Engineer: The target is a peptidase MA-like domain-containing protein from Lentzea.

Target sequence: MDVVIPASDAELVSLVGPAFKDMAGIAIRDGAAQRVVLNRVRAAPLSDLELGVLLRHEITHVATRDQTSDSAPLWLVEGFADWVAFRGTGLGLREAAPLLTAEVSGLPTDFSGPGRDLAYQQAYSIMVFLQSRLGERGVVEFFLKNASRSGVDAGAVDVAGWREFLRTAIG

Starting binder: QVDEAYGSPGWFSKRSKKAADLPDADPRRTVTIDKPGSNALAEAGPDEIIRFFRGLEPTPDERRRIREAARAR

Predicted complex (target, then binder):
């Protein structure tokens, strides 16, 4: 698999488009070929640990692409990729999700706007919550079941239980 | 071909979907890593997927080459 690191913003924009030039990494599929594109400005200051998390996140997208429906909710797809990416790092939830609070009212939906960093951290914490109830195998089974479907059932995640989990884990 | 793009947060990324014809990559800015570039998990069960994810760690040499390419001018 190729990891491409464009030398300039112009080259990055030519590969991924202007809307994504501020992403640290992007998994792109072109037919049978998949590549990871890194924003060198965002990737260069990362510690070895942080770079490992970034790369594992993108490789997870590459590895699960054919099991992920185009209509799969972003909290599931991005949350699962982070759940895989943070495995084995030794980071607690507060360290991996420093913006996170227990003040959650629903599943995150905006992964491209000003609140996107919080949305990603919330999505990750949903997967950690699911692990606390289902175990590691159960999280993978949950992902396979719900990422391959058109739409996720409204009750698929116990939001009140997730909120209570956060109060305990962050509190 | 229609392609999708998935972004990495790290702590910083975003996701998108779009079709793209990518230009040929500059070999000086491309690092080949020993990881599947295709859907190796299409028929895998949960235990196989968990074992696969435990093997996702890029080698220290792969990470070093990526970091050097990211920091080069």
């Amino acid at each position: 698999m190729d990891v491409v690191i464009p030398a300039s913003d112009a080259e990055l924009v030519s590969l991924v488009g202007p809307a994504f030039k501020d992403m640290a990494g992007i998994a792109i599929r072109d037919g049978a070929a998949q590549r990871v594109v890194l924003n060198r400005v965002r990737a260069a200051p990362l510690s070895d640990l942080e770079l490992g998390v970034l790369l594992r996140h993108e490789i997870t997208h590459v590895a699960t692409r054919d099991q992920t429906s185009d209509s799969a909710p972003l909290w599931l797809v991005e949350g699962f990729a982070d759940w895989v990416a943070f495995r084995g790092t030794g980071l607690g939830l507060r360290e991996a999700a420093p913006l996170l609070t227990a003040e959650v009212s629903g599943l995150p939906t905006d992964f491209s706007g000003p609140g996107r960093d919080l949305a990603y951290q919330q999505a990750y914490s949903i997967m950690v919550f699911l692990q606390s109830r289902l175990g590691e195998r159960g999280v993978v089974e949950f992902f396979l079941k719900n990422a391959s479907r058109s739409g996720v059932d409204a009750g698929a995640v116990d939001v009140a239980g997730w909120r209570e989990f956060l109060r305990t884990a962050i509190g | 071909q229609v392609d999708e793009a998935y972004g990495s947060p790290g702590w910083f990324s975003k996701r998108s979907k779009k079709a793209a014809d990518l230009p040929d990559a500059d070999p000086r800015r491309t690092v080949t890593i020993d990881k599947p570039g295709s859907n190796a998990l299409a028929e895998a069960g949960p235990d196989e997927i968990i074992r696969f994810f435990r093997g996702l760690e890029p080698t220290p040499d792969e990470r070093r080459r990526i970091r050097e390419a990211a920091r080069a001018r």

Analyst: All structures and binding outcomes here come from computation, not measurement.

Engineer: What does Y6W+P23D do to the binder?

Analyst: Binder Tyr6, in the first strand, pairs with target Ala27 and rests against His61, Arg65 and Val77; binder loop residue Pro23 has no steady partner. The step is predicted to be harmless but no gain, so the parent stays. Neither new residue holds a contact, and it is unclear why losing the tyrosine's costs so little.

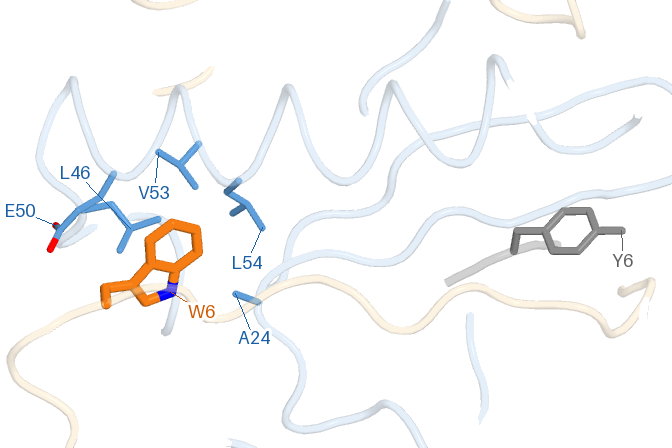
Y6W near target Leu46, Glu50 and Val53, with the old side chain gray, the new one orange and target residues blue. The close-ups each come from a single predicted structure, whose polar contacts are dashed; the description keeps to bonds found in a majority of the models.

Engineer: And E57L+I66Y?

Analyst: Loop residue Glu57 forms a salt bridge with target Arg56, and second-helix Ile66 nestles against target Val3, Leu51 and Leu55. The pair is predicted to be harmful, with no reliable placement. The lost charge or a ring crowding that hydrophobic patch could be responsible.

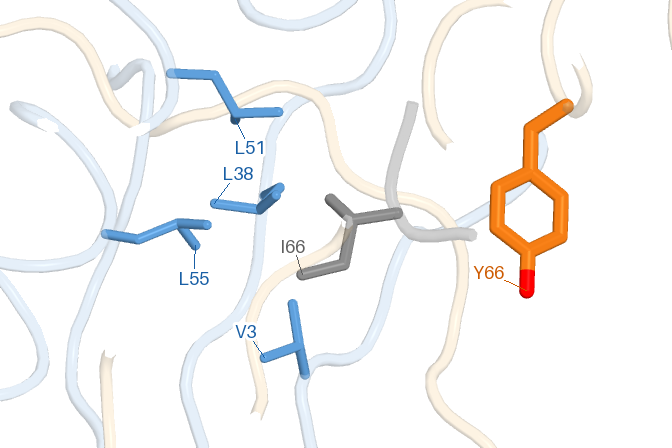
I66Y beside target Val3, Leu38, Leu51 and Leu55.

Engineer: What about D3Y+K18Y+A42G?

Analyst: First-strand Asp3 hydrogen-bonds to target Gly31's backbone, near the like-charged Asp30. In the binder's loops, Lys18 has no stable contact and Ala42 grazes target Gln67. Together the edits are predicted to be harmful. The pose becomes uncertain, perhaps through a lost hydrogen bond or glycine's flexibility.

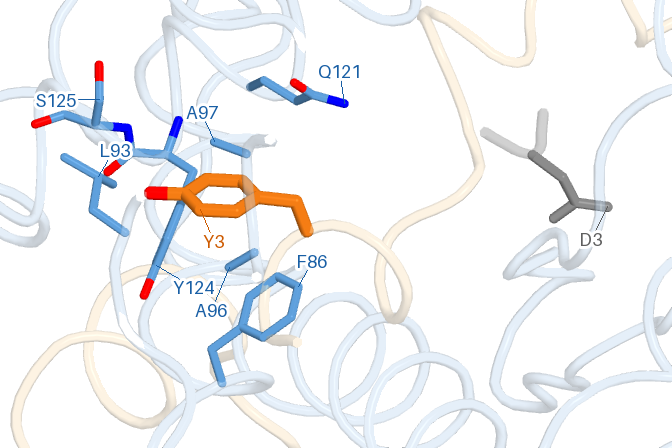
D3Y with target Phe86, Leu93 and Tyr124.

Engineer: How does E4I+I66T fare?

Analyst: First-strand Glu4 pairs with target Arg29's backbone and salt-bridges Arg65, while binder Ile66 covers the patch around target Leu51. This is predicted to be very harmful. No dependable complex emerges; plausibly, removing a charge pair and putting a polar group against hydrophobic residues weakens two separate sites.

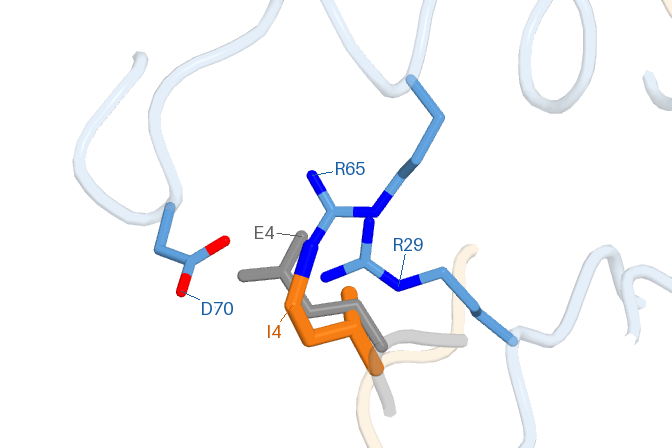
E4I among target Arg29, Arg65 and Asp70.

Engineer: L22F+E57L?

Analyst: Loop residue Leu22 has no lasting contact, and Glu57 bridges to target Arg56. The prediction is strongly harmful, with no settled pose. Leucine cannot keep the salt bridge, a possible cause, though the phenylalanine may contribute.

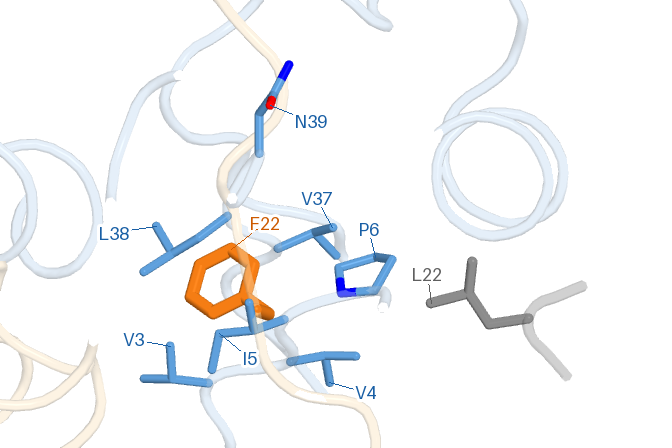
L22F near target Val4, Pro6 and Asn39.

Engineer: What happens with E4S+E57L?

Analyst: These glutamates pair with target Arg65 and Arg56, respectively. Replacing both is predicted to be very harmful. The binder cannot be placed with confidence, which suggests these arginines favor acidic partners.

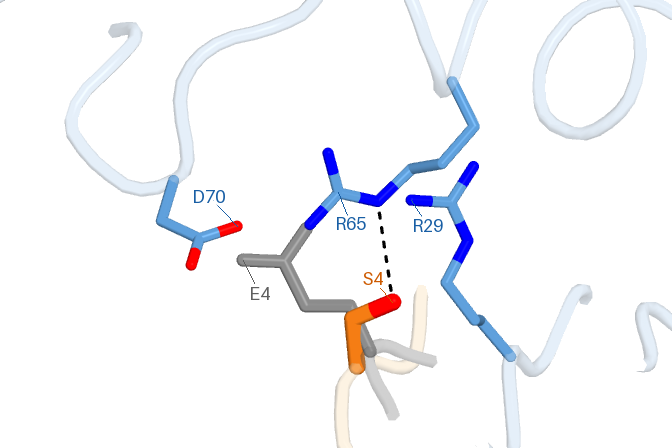
E4S alongside target Arg29, Arg65 and Asp70.

Engineer: And L22H+F52Y?

Analyst: Binder Leu22 is unengaged, and first-helix Phe52 leans on target Ala63. The step is predicted to be neutral, leaving the parent in place. His22 reaches target Val41 and Tyr52 keeps the same partner, so there seems to be room for a hydroxyl.

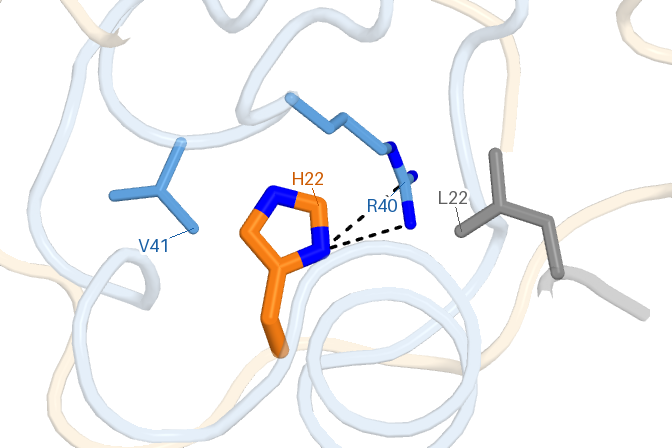
L22H beside target Arg40 and Val41.

Engineer: What of L41F+F52Y+R67D?

Analyst: Loop residue Leu41 and Phe52 share target Ala63. Second-helix Arg67 salt-bridges target Asp48 and contacts Leu46 and Leu51. The trio is predicted to be harmful, and its pose is unresolved. Since F52Y appears tolerated, likelier causes are bulk at position 41 or repulsion between the new aspartate and target Asp48.

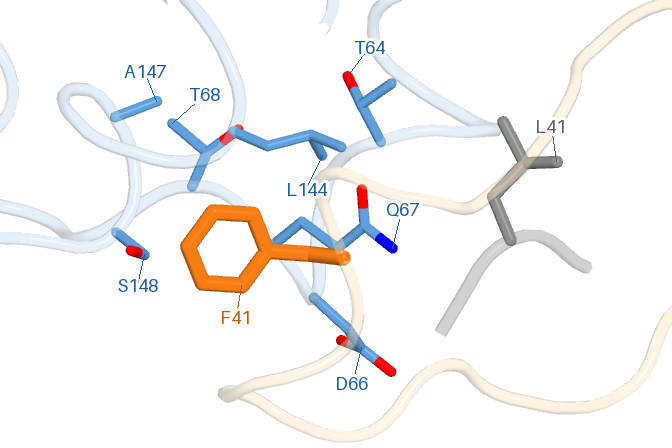
L41F near target Thr64, Gln67 and Leu144.

Engineer: R29Y+S38L?

Analyst: Binder Arg29, in the second strand, pairs backbones with target Ile5; loop residue Ser38 skims target Gln34, Val62 and Ala63. These edits are predicted to be harmful. No trustworthy pose shows why, though leucine might be too large there.

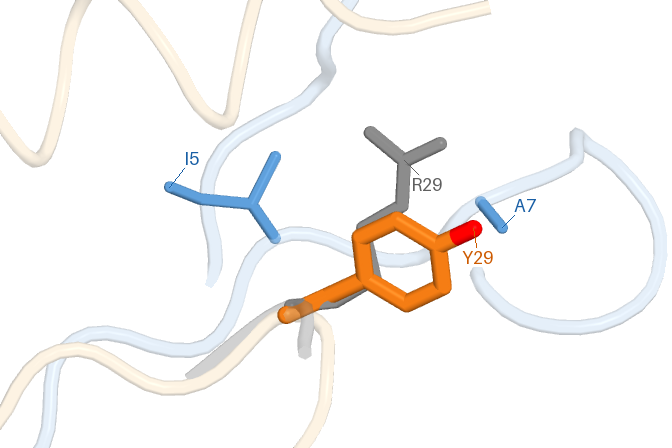
R29Y next to target Ile5 and Ala7.

Engineer: How about K14W+P23Y?

Analyst: Neither loop residue touches the target steadily. The step is predicted to be harmful, leaving the binder's position uncertain. The contacts don't explain this.

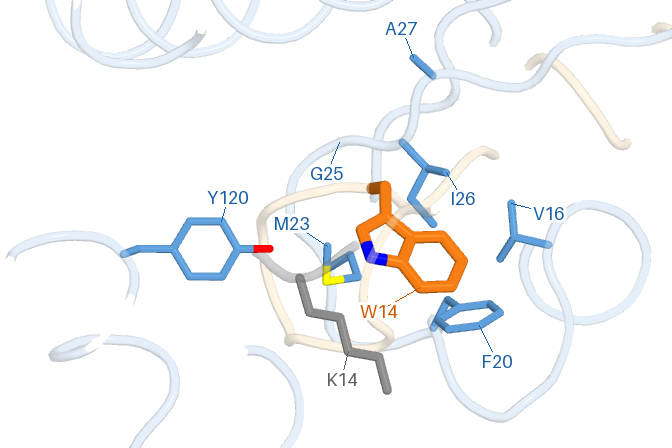
K14W with target Phe20, Met23 and Tyr120.

Engineer: And D3W+K17E?

Analyst: Binder Asp3 bonds to target Gly31, while binder loop residue Lys17 lacks a regular partner. The result is predicted to be harmful, with no clear pose. Both steps with an aromatic at position 3 lose ground, hinting that a small polar residue fits better, but neither isolates it.

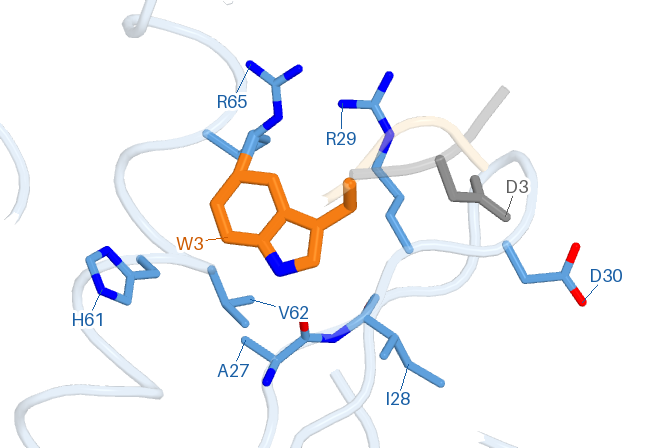
D3W near target Arg29, Asp30 and Arg65.

Engineer: What does R28Q+R54E do?

Analyst: Loop residue Arg28 has no steady contact. First-helix Arg54 salt-bridges target Glu136 but lies near the target's positive Arg87. This step is predicted to be helpful and becomes the parent. Gln28 settles against target Val4 and Pro6, and binder Glu54 bridges to target Arg87. Turning repulsion into attraction probably helps, although the new packing may share the credit.

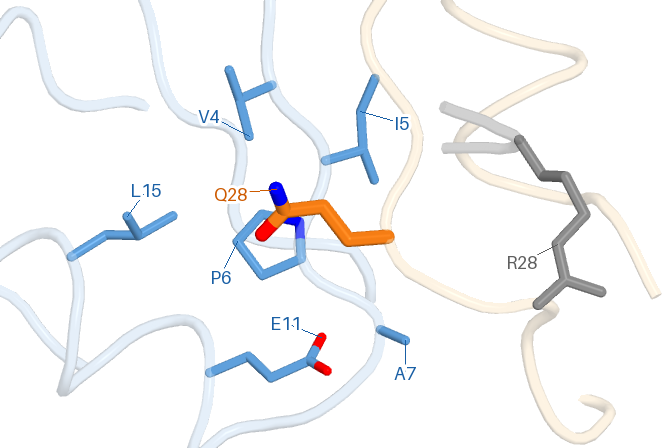
R28Q beside target Val4, Ile5 and Pro6.

Engineer: S8M+S16A?

Analyst: First-strand Ser8 pairs with target Ala24 and Gly25 and touches His57; loop residue Ser16 meets target Arg42. The combination is predicted to be harmful. Met8 keeps those partners and adds target Leu54, but Ala16 loses its contact, and binder Trp11 leaves target Leu91. The losses may outweigh the added packing.

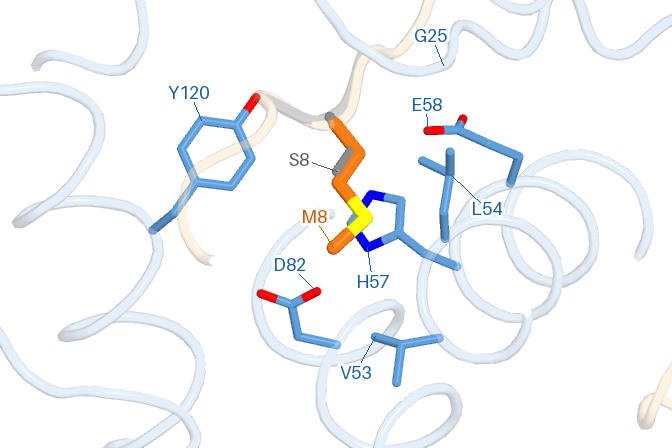
S8M among target Gly25, Leu54 and His57.

Engineer: What about V2P+P27A+L56I?

Analyst: All lie in binder loops: Val2 touches target Ile28, Pro27 brushes target Ala7, and Leu56 rests on target Ile59, Thr60 and Ala63. Predicted to be helpful, all three edits carry forward. Pro2 adds target Val16, Ala27 stays peripheral, and Ile56 trades target Ala63 for Arg56 and Val84. Broader packing is a plausible reason, though no edit is isolated.

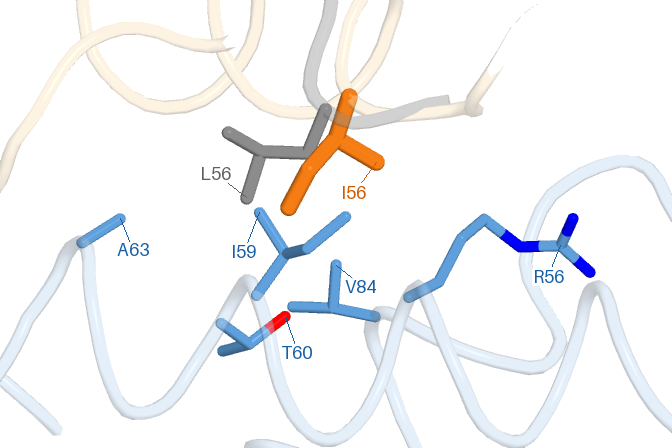
L56I with target Arg56, Ile59, Thr60 and Val84.

Engineer: And A42S+R63A?

Analyst: Binder Ala42 just reaches target Gln67, and second-helix Arg63 salt-bridges target Asp48. The step is predicted to be harmless, without displacing the parent. Ser42 stays marginal, and the new alanine only grazes target Leu51. Binder Arg67 may be partner enough for target Asp48.

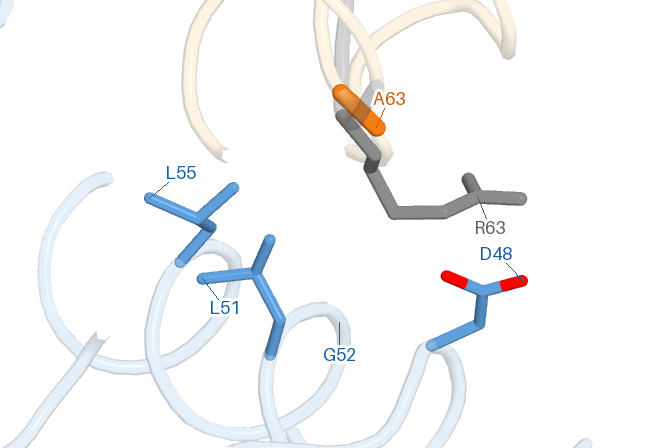
R63A near target Asp48, Leu51 and Leu55.

Engineer: How does A19P+I49L fare?

Analyst: Loop residue Ala19 lightly touches target Val41 and Arg42; first-helix Ile49 sits against target Val140 and Leu144. The pair is predicted to be helpful and joins the parent. Pro19 lies more fully against both its neighbors, and Leu49 keeps the same partners. Proline may steady the loop, while leucine generally suits helices better than isoleucine.

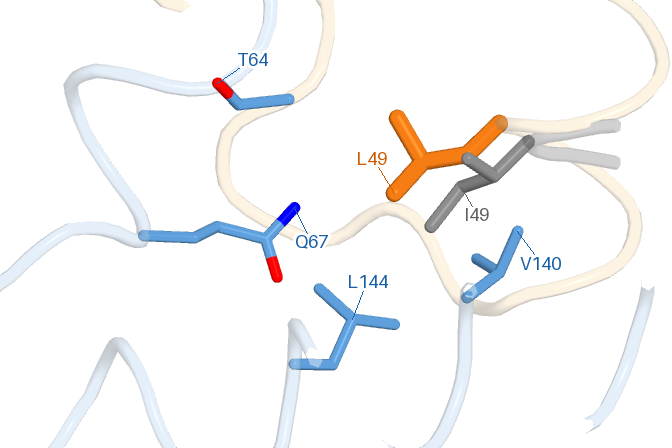
I49L beside target Val140 and Leu144.

Engineer: What happens with A42Q+D47S+F53I?

Analyst: Binder Ala42 now touches target Asp66. In the first helix, Asp47 salt-bridges target Arg137, and Phe53 lies against target Phe80 and Val84. This is predicted to be harmful. Gln42 merely brushes target Gln67, Ser47 reduces the bridge to a hydrogen bond, and Ile53 exchanges target Phe80 for Arg87. Losing the charge pair or the aromatic contact could explain it.

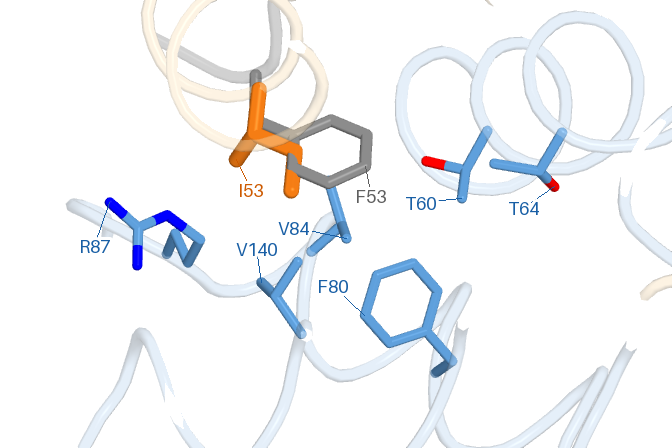
F53I among target Phe80, Val84 and Arg87.

Engineer: Which design is best overall?

Analyst: The one carrying V2P+A19P+P27A+R28Q+I49L+R54E+L56I, which is predicted to be far better than the start, with a confidently modelled interface.

Final binder: QPDEAYGSPGWFSKRSKKPADLPDADAQRTVTIDKPGSNALAEAGPDELIRFFEGIEPTPDERRRIREAARAR

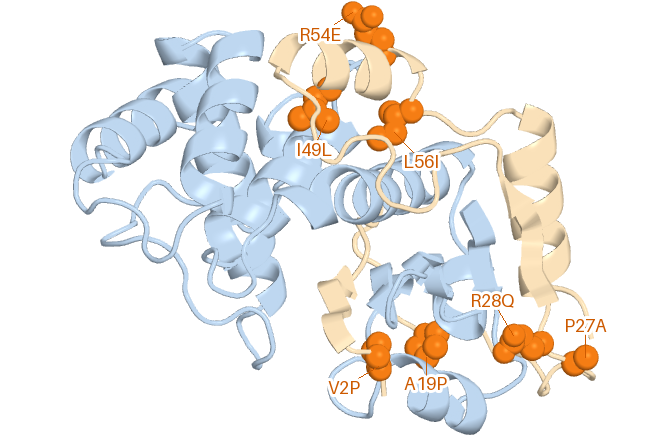
The final complex, with the target pale blue, the binder pale orange and the changed side chains as orange spheres.

Engineer: What does this target want from a binder?

Analyst: The predictions favor two strands pairing with the target's backbone: binder positions 3 to 8 along target Ala24 to Arg29, and binder positions 29 to 33 along target Met1 to Ile5.

They favor matched charges, with acids at binder positions 4, 47, 54 and 57 facing target Arg65, Arg137, Arg87 and Arg56, respectively, and binder Arg67 facing target Asp48.

Fitted hydrophobic side chains supply the packing: Leu49 on target Val140, Phe53 on target Phe80, Ile56 on target Ile59, Ile66 on target Leu51, and Trp11 around target Phe86. Prolines at binder positions 2 and 19 and glutamine at 28 accompany predicted gains, while positions 6, 52 and 63 tolerate the replacements tried.

The predictions discourage removing those acids, reversing the charge at 67, putting tyrosine or threonine at 66, or placing aromatics at 3. Since every step combines edits, each single-position preference remains an inference.